# Substitutions at the interface of a minibinder with an AbiV family protein

The starting design was a 67-residue minibinder that laid two helices against a largely helical surface of its target, an AbiV family abortive infection protein from Mycobacteriaceae.

Target sequence: MTMRLSARDSRDYWRTLMANVVALIGDAHVLLDHGSPGRARSLLILAQEELARATVLYDAAVPAWEGRAKTVELPQRPHPTKPDRTLPHLTASKNHQEKIAVADIYGHNLKPFWGDYSDWVESETGPASRDSANIDREKQAGFYVDTKLTGGRFASPLDVAREPVVAELERVAGVAEMALIADHTRMQALGTAESDDSAQHLHMMVLAYAHPDLWTEA

Starting binder sequence: SKKEIRFLRRLIKKAEDMIAETRAKSDGDEAKAAVEALQFLIQTIKDLIKYLKKQMRKNGEDPDDDD

In silico complex, binder last:
């Protein structure tokens, strides 16, 4: 069973997903400033999942945006609270996560600029492609004390180190920025990018998170 | 805002420096791909500066005041 979207609606859907990615990154940053790296890490996992879903939608929509198809076809699932409605079923696969693909171009060739993204690009089990049990456990670890003892201690989100989470925030923001740049480049080639103010707004919002050293220089 | 435009100019400068370094070291296929990616980034950032200047003019600000 599939859902059909117009080119315009799929464009709005993709921008809405990317807006939520950027918002999750921003909320994680606030939590890091507040001294809550465990919760920030969980929000970054959610941002990565949303970014992977945005990539699945993007790849499905490209034919319609390029004029090779009339509609975008997406699988469907039941709406969780409105029984007479359905939602798109966007499930990241290994191919789509490897094709957080912008990183293929930029991550391999531009490591000095954005840092090392090889674990996002080369691994079939990268952060967005990990099995659901591991992802759920990592998300819960940012909010709840684990009921199992590990090494004689309960694992607590209060014990999560800040520095690795800061680095992960910068990495997620960099991948989001790469996606926005790749989209802008594609839309320019199609002659439509110059007036997409909402995508440019998202790009501006994420840039400071992706390049904090340049943002703080006056 | 003017702070945002200054930040974007620093980003362009960093990308331009990386293009020069890349070209100085190599003219192979990997170097050409890196230069092309940096040129796309620079163009995107230039367009973002245009967007910010448009927003500043809508708000009655002078985007060309560089003090």
């Amino acid at each position: 069973m599939t859902m059909r979207l117009s080119a315009r609606d799929s464009r709005d859907y993709w921008r809405t997903l990317m807006a939520n990615v950027v918002a999750l990154i921003g909320d994680a940053h606030v939590l890091l400033d507040h001294g809550s790296p465990g919760r920030a890490r969980s929000l970054l996992i959610l941002a990565q999942e949303e970014l992977a879903r945005a990539t699945v939608l993007y790849d499905a929509a490209v034919p319609a945006w390029e004029g090779r198809a009339k509609t975008v076809e997406l699988p469907q699932r039941p709406h969780p609270t409105k029984p007479d409605r359905t939602l798109p079923h966007l499930t990241a696969s290994k191919n789509h996560q490897e094709k957080i693909a912008v990183a293929d171009i930029y991550g391999h060739n531009l490591k000095p600029f954005w840092g090392d993204y090889s674990d996002w690009v080369e691994s079939e089990t990268g952060p967005a492609s990990r099995d659901s049990a591991n992802i759920d456990r990592e998300k819960q670890a940012g909010f709840y004390v684990d009921t199992k003892l590990t090494g004689g201690r309960f694992a607590s989100p209060l014990d999560v180190a800040r520095e690795p989470v800061v680095a992960e925030l910068e990495r997620v923001a960099g991948v989001a920025e790469m996606a926005l740049i790749a989209d802008h480049t594609r839309m320019q080639a199609l002659g439509t990018a110059e007036s997409d103010d909402s995508a440019q707004h998202l790009h501006m919002m994420v840039l400071a998170y992706a390049h904090p050293d340049l943002w703080t220089e006056a | 805002s003017k702070k945002e435009i200054r930040f974007l100019r620093r980003l362009i400068k960093k990308a331009e420096d990386m293009i020069a370094e890349t070209r100085a070291k190599s003219d192979g296929d990997e170097a050409k791909a890196a230069v092309e990616a940096l040129q796309f980034l620079i163009q995107t950032i230039k367009d973002l500066i245009k967007y910010l200047k448009k927003q500043m003019r809508k708000n009655g600000e002078d985007p060309d005041d560089d003090d």

Binder helix 1 ran from target M204 and W215 toward P112 and F113. Helix 2 ran back from target L110, past I181 and H184, to D197. All structures, and all gains, losses and neutral effects reported here, were computational estimates rather than measurements. Each mutant was made from, and compared with, the best design up to that point, termed the baseline.

## Around target M204 and D197

The first mutant combined L8R and D47E. Binder L8 had rested against target M204, while D47 had hydrogen-bonded to target H184 and Q188. At first look, the pair seemed to hurt predicted binding severely, and it was dropped. The mutant could not be placed reliably on the target. A charge beside methionine or an overlong acidic side chain may have been responsible, but the two effects could not be separated.

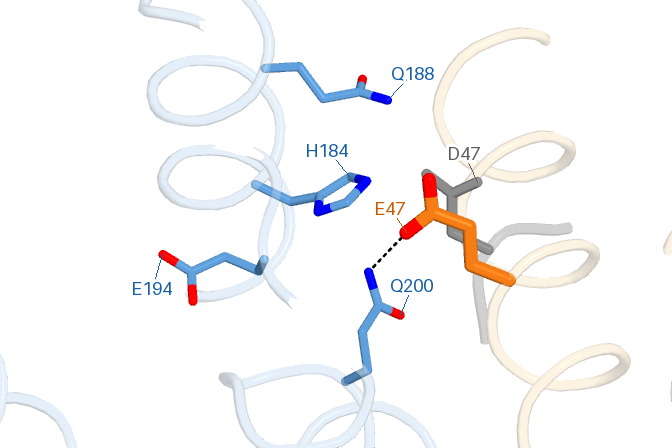
The D47E site, with the old side chain in gray, the new one in orange, and target H184, Q188, E194 and Q200 in blue. These views use one predicted model apiece and draw its polar contacts as dashes; a bond that most other predictions lack is treated as absent in the text.

L48I altered a helix 2 leucine that touched target Q200, H203 and M204. In our reading, the substitution made little difference to predicted binding, and the baseline stood. Isoleucine retained only the H203 contact, suggesting that the site tolerated some change in hydrophobic shape.

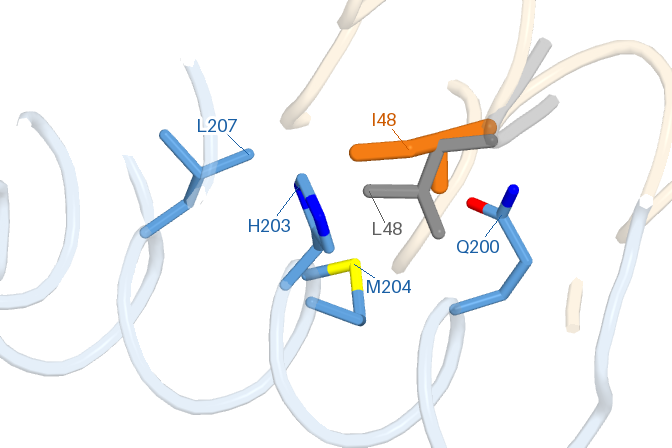
Binder L48I beside target Q200, H203, M204 and L207.

K54R replaced a helix 2 lysine that formed a salt bridge with target D197. It probably left the binder holding the target more tightly, as modelled, and it entered the baseline. Arginine kept the salt bridge and added hydrogen bonds to target Q200 and the backbone of E194. Its broad guanidinium group can engage several acceptors at once, which likely suited this polar patch.

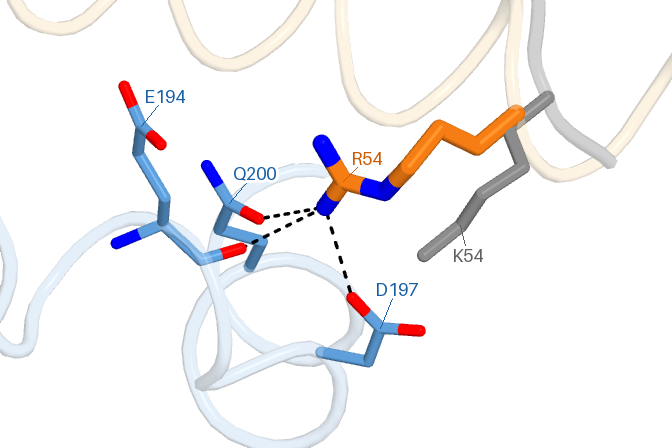
Binder K54R with target E194, D197 and Q200.

E4H and F7W were made together on helix 1, where E4 touched target M204 and W215, and F7 lay against target L207, H211, L214 and W215. On brief inspection, the pair appeared to weaken computed binding, and it was not kept. Those contacts all persisted, and W7 added a hydrogen bond to the target L214 backbone, so the contacts did not explain the loss.

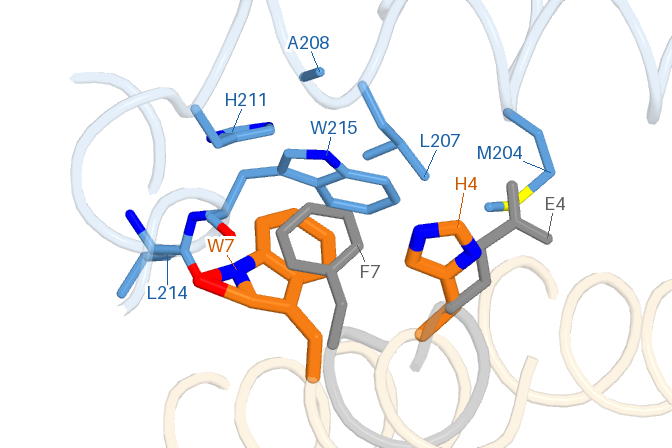
Binder F7W and E4H near target M204, L207, H211, L214 and W215.

Q55Y changed a helix 2 glutamine that only grazed target D197. We read the substitution as a loss for predicted binding, and glutamine was retained. The tyrosine found no lasting partner, and binder R54 lost its hydrogen bond to target Q200. The bulky ring may have disturbed its neighbor while offering nothing in return.

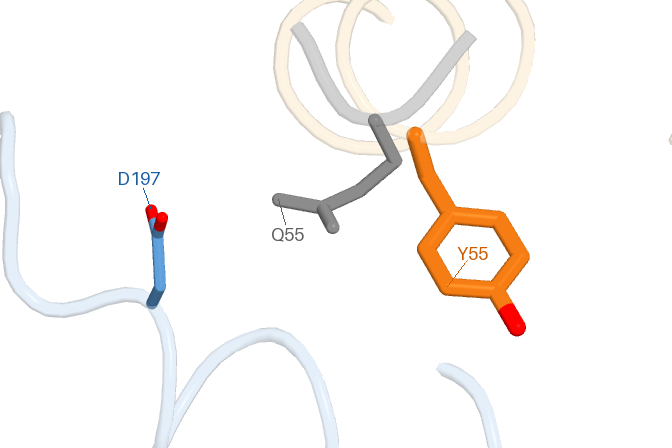
Binder Q55Y and target D197.

## Around target H211 and its flanking surfaces

The next mutant paired F7G on helix 1 with I45Y on helix 2. F7 had contacted target L207, H211, L214 and W215, whereas I45 had no consistent contact. By prediction, the pair probably left the binder bound far more tightly, and both substitutions joined the baseline. G7 merely brushed target W215, but Y45 lay against target F113 and E177 and hydrogen-bonded to E177 and H211. Binder L8 also reached target L207, while F40 lost touch with target Y106. The tyrosine's reach and hydroxyl offered a plausible explanation, although this mutant alone could not apportion the gain.

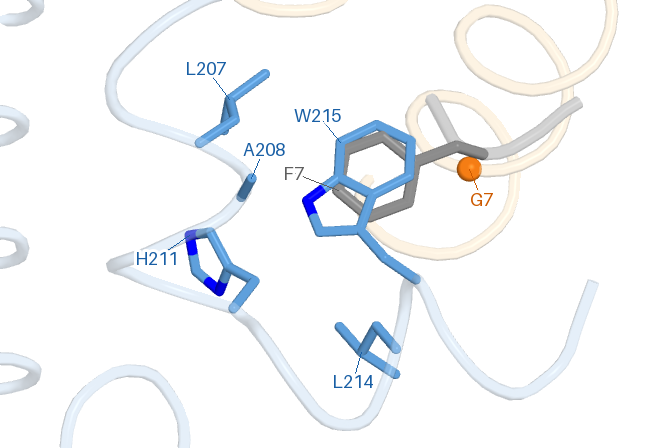
Binder F7G facing target L207, A208, H211, L214 and W215.

L11D and K58I replaced a helix 1 leucine nestled among target F113, H211 and L214 and a helix 2 lysine salt-bridged to target D197. On a first assessment, they seemed to hurt modelled binding, and neither was kept. D11 hydrogen-bonded to target H203 and H211, while I58 made no stable contact. The binder shifted, gaining contacts near the start of helix 1 but losing those of R10, K14 and M18 with the target L214 backbone, F113 and P112, respectively. Both a charge in a hydrophobic site and the missing salt bridge could have contributed.

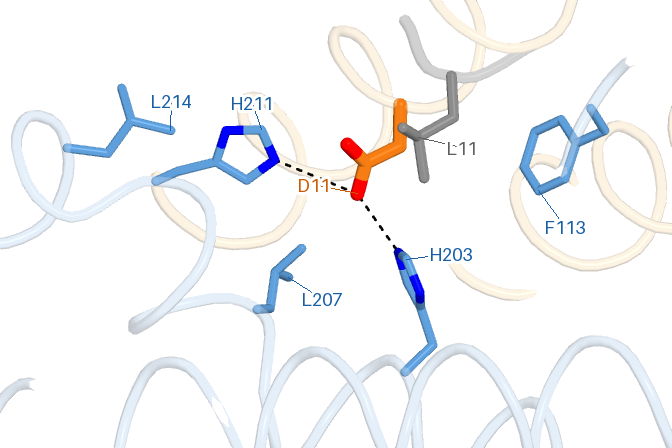
Binder L11D among target F113, H203, L207, H211 and L214.

Y51H exchanged a helix 2 tyrosine that spanned target D197, Q200, H201 and M204. In our view, it was neutral for predicted binding, and tyrosine stayed. Histidine touched only D197 and Q200 but hydrogen-bonded to both, so polar interactions may have offset the smaller ring.

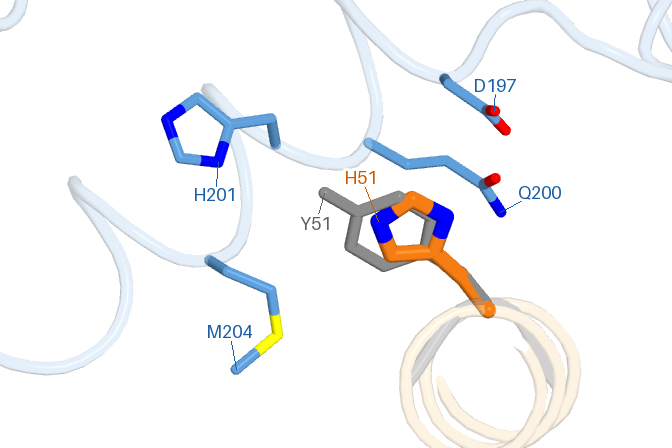
Binder Y51H against target D197, Q200, H201 and M204.

## From target N109 across to W215

M18W enlarged a helix 1 residue that met target P112 and F113. The modelled binder probably held the target about as tightly as before, and the baseline was unchanged. Tryptophan contacted P112 alone, so its extra surface apparently found little use at this end of the interface.

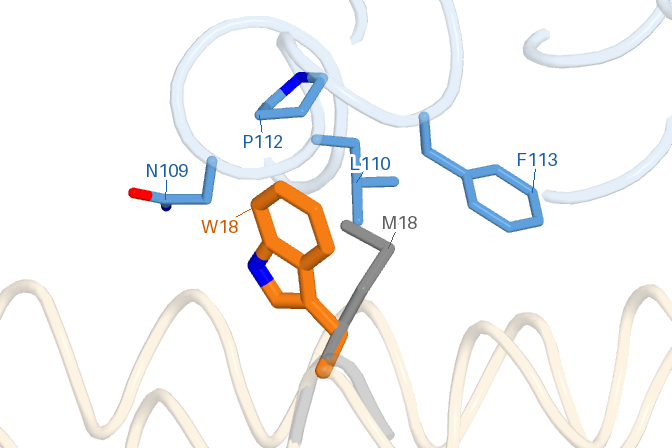
Binder M18W near target N109, L110, P112 and F113.

E30A and A34L lay early in helix 2, where E30 skimmed target N109 and A34 sat against it. At first look, the pair seemed neutral for computed binding, and it was not adopted. A30 had no persistent contact, L34 reached target L110 as well as N109, and binder R6 gained a salt bridge to target E217. These additions may have been too exposed to solvent to matter.

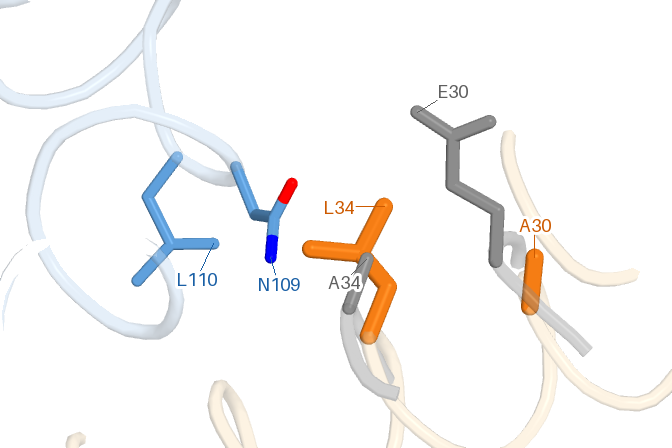
Binder A34L and E30A with target N109 and L110.

G7F, which restored the original phenylalanine, was combined with A33E on helix 2. G7 and A33 had made only glancing contact with target W215 and N109, respectively. We judged the pair to be of little consequence for predicted binding, and the baseline stood. F7 covered target L207, A208, H211, L214 and W215, while E33 still only grazed N109. Unless the substitutions cancelled each other, the ring at position 7 was apparently dispensable with binder Y45 present.

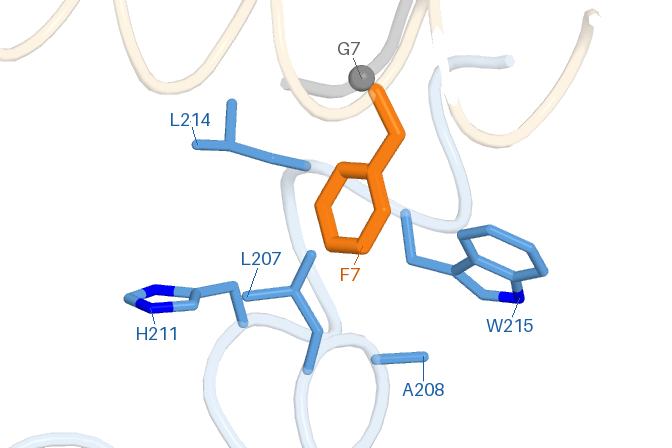
Binder G7F beside target L207, A208, H211, L214 and W215.

## The target I181 region and the E217 loop

F40N and L41A reduced adjacent side chains on helix 2. F40 had touched target T185, and L41 had leaned on target F113, W114 and I181. Together they probably tightened binding, according to the prediction, and both were carried forward. N40 kept the T185 contact, A41 only skirted W114 and I181, and binder A15 now met target F113. Less bulk may have let the helices settle more comfortably, but neither substitution was tested alone.

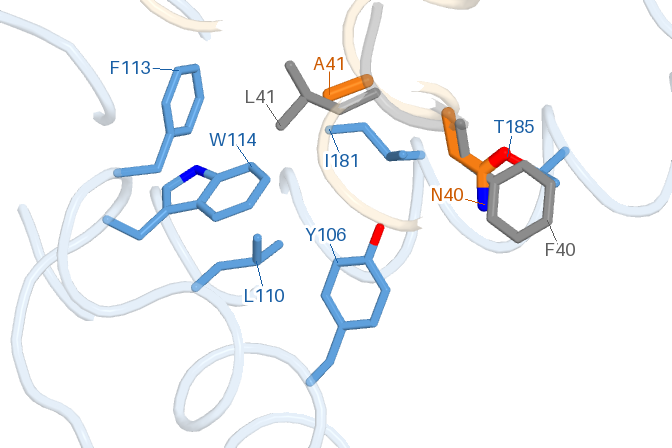
Binder L41A and F40N with target Y106, L110, F113, W114, I181 and T185.

Y45L removed the tyrosine that lay against target F113 and hydrogen-bonded to E177 and H211. On inspection, it seemed to hurt predicted binding, and tyrosine was retained. Leucine scarcely reached E177, and binder L8 and L11 both lost contact with target L207. Like the original isoleucine, it lacked the length and hydroxyl that likely made tyrosine useful here.

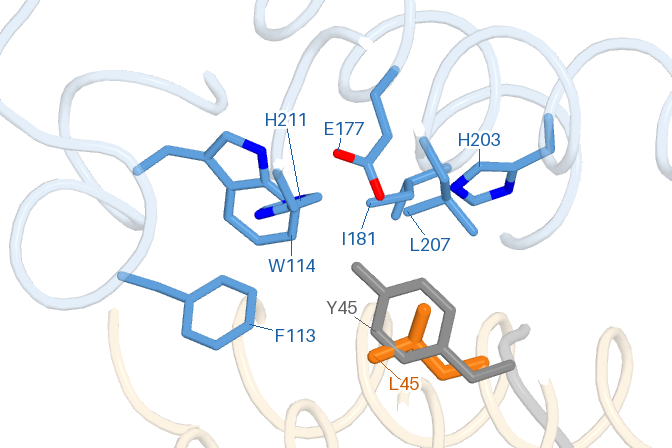
Binder Y45L among target F113, W114, E177, I181, L207 and H211.

R10E reversed the charge of a helix 1 arginine that formed a salt bridge with target E217 and a hydrogen bond to the L214 backbone. As we read it, this was a large loss for computed binding, and the baseline stood. Glutamate made neither interaction and only brushed L214. Binder Y45 also lost its packing against target E177, and D47 its backbone hydrogen bond to target Q200. Repulsion from E217 probably compounded the removal of a hydrogen-bond donor.

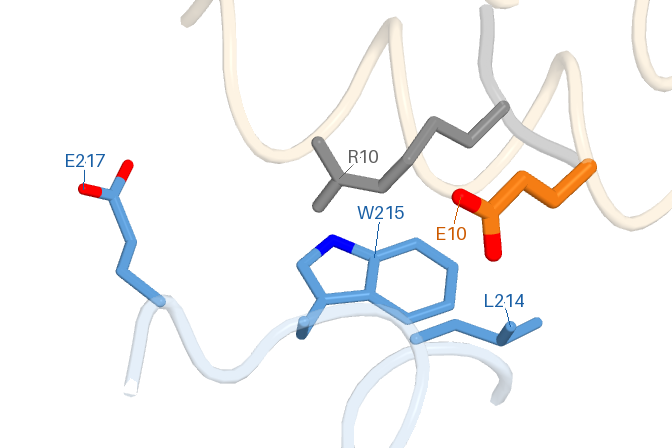
Binder R10E near target L214, W215 and E217.

T44W was then combined with Y45L. On helix 2, T44 had fitted against target I181 and H184, and Y45 had engaged target F113, E177 and H211. The pair probably left the modelled binder bound far less tightly, and it was discarded. W44 kept the threonine's partners and added target H203, but L45 made no sustained contact. Binder L8 and L11 lost target L207, and D47 lost its backbone hydrogen bond to target Q200. Because the decline exceeded that of Y45L alone, tryptophan likely added a penalty, perhaps through crowding.

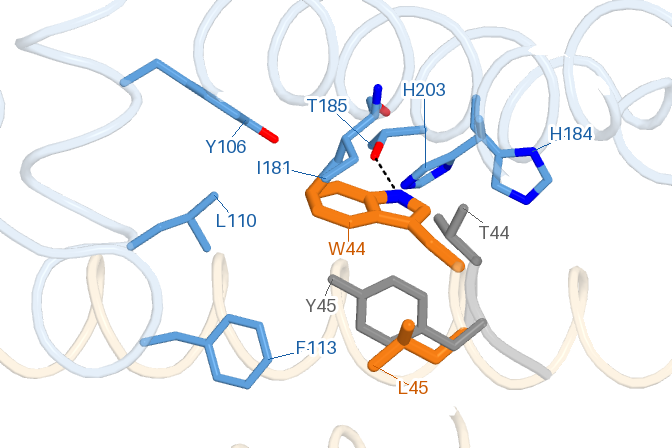
Binder T44W and Y45L with target F113, I181, H184, T185 and H203.

## The surfaces around target F113 and M204

A15G on helix 1 and L52I on helix 2 altered residues touching target F113 and M204, respectively. On a first assessment, the pair seemed to leave predicted binding about level, and it was not adopted. G15 kept only a faint contact with F113, while I52 still rested on M204. The alanine methyl group and the leucine's exact branching thus appeared to matter little.

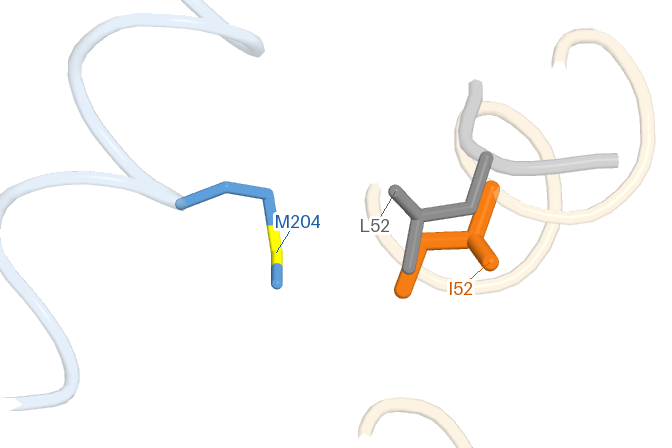
Binder L52I against target M204.

E4A and A37E removed an acid from helix 1 and added one to helix 2. In the baseline, E4 contacted target M204 and A37 contacted target Y106. We regarded the pair as neutral for modelled binding, and the baseline was kept. A4 touched target W215 instead, and E37 had no regular partner, consistent with both positions being peripheral.

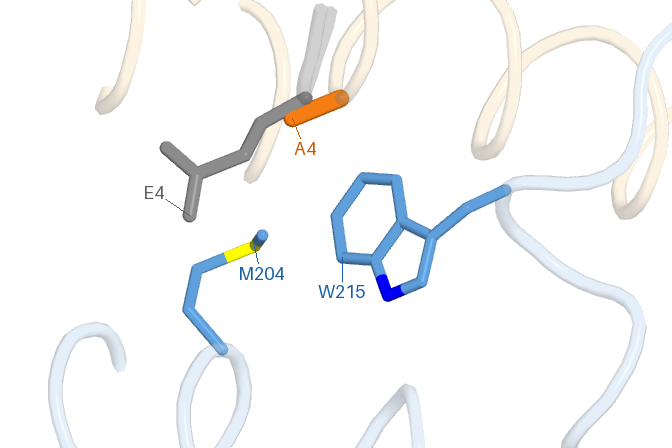
Binder E4A with target M204 and W215.

L11N placed a polar amide where leucine had contacted target F113, L207, H211 and L214. In the prediction, it probably left the binder holding the target much more weakly, and leucine was retained. Asparagine only grazed target F113, H211, L214 and W215. Binder L8 traded target L207 for W215, A15 lost target F113, and D47 lost its backbone hydrogen bond to target Q200, although R54 gained a salt bridge to target E194. Taken with the L11D mutant, this suggested that the site required hydrophobic surface, since even an uncharged polar residue fared poorly.

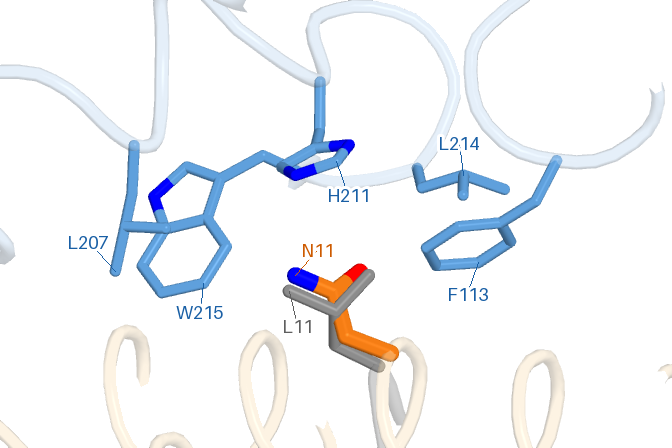
Binder L11N among target F113, L207, H211, L214 and W215.

## The interface as a whole

The best design carried F7G, F40N, L41A, I45Y and K54R. Its predicted binding was far better than that of the starting design, and its interface was modelled with confidence.

Final binder sequence: SKKEIRGLRRLIKKAEDMIAETRAKSDGDEAKAAVEALQNAIQTYKDLIKYLKRQMRKNGEDPDDDD

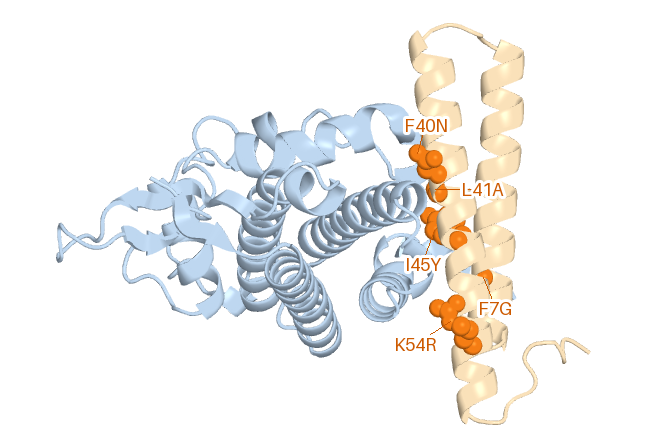
The whole final complex, with the target in pale blue, the binder in pale orange, and side chains that differ from the start as orange spheres.

The predictions favored a hydrophobic center supported by specific polar interactions. At binder position 11, they favored leucine against target F113, L207, H211 and L214, and at position 45, a tyrosine able to touch target F113 while hydrogen-bonding to E177 and H211. Toward the edges, they favored arginines at binder positions 10 and 54, facing the acidic target residues E217 and D197. Smaller side chains at binder positions 40 and 41 were preferred as a pair.

The clearest things to avoid in the binder were a polar residue at position 11, an acid at 10, a shorter aliphatic residue at 45 and, probably, great bulk at 44. Tyrosine at 55 was also disfavored, as were L8R with D47E and E4H with F7W, though only as pairs. Positions 18, 48 and 51 tolerated the alternatives tried, and added contacts at 7 and 34 brought no evident benefit. Predicted binding to this target appeared to depend more on matching its local chemistry than on covering more of its surface.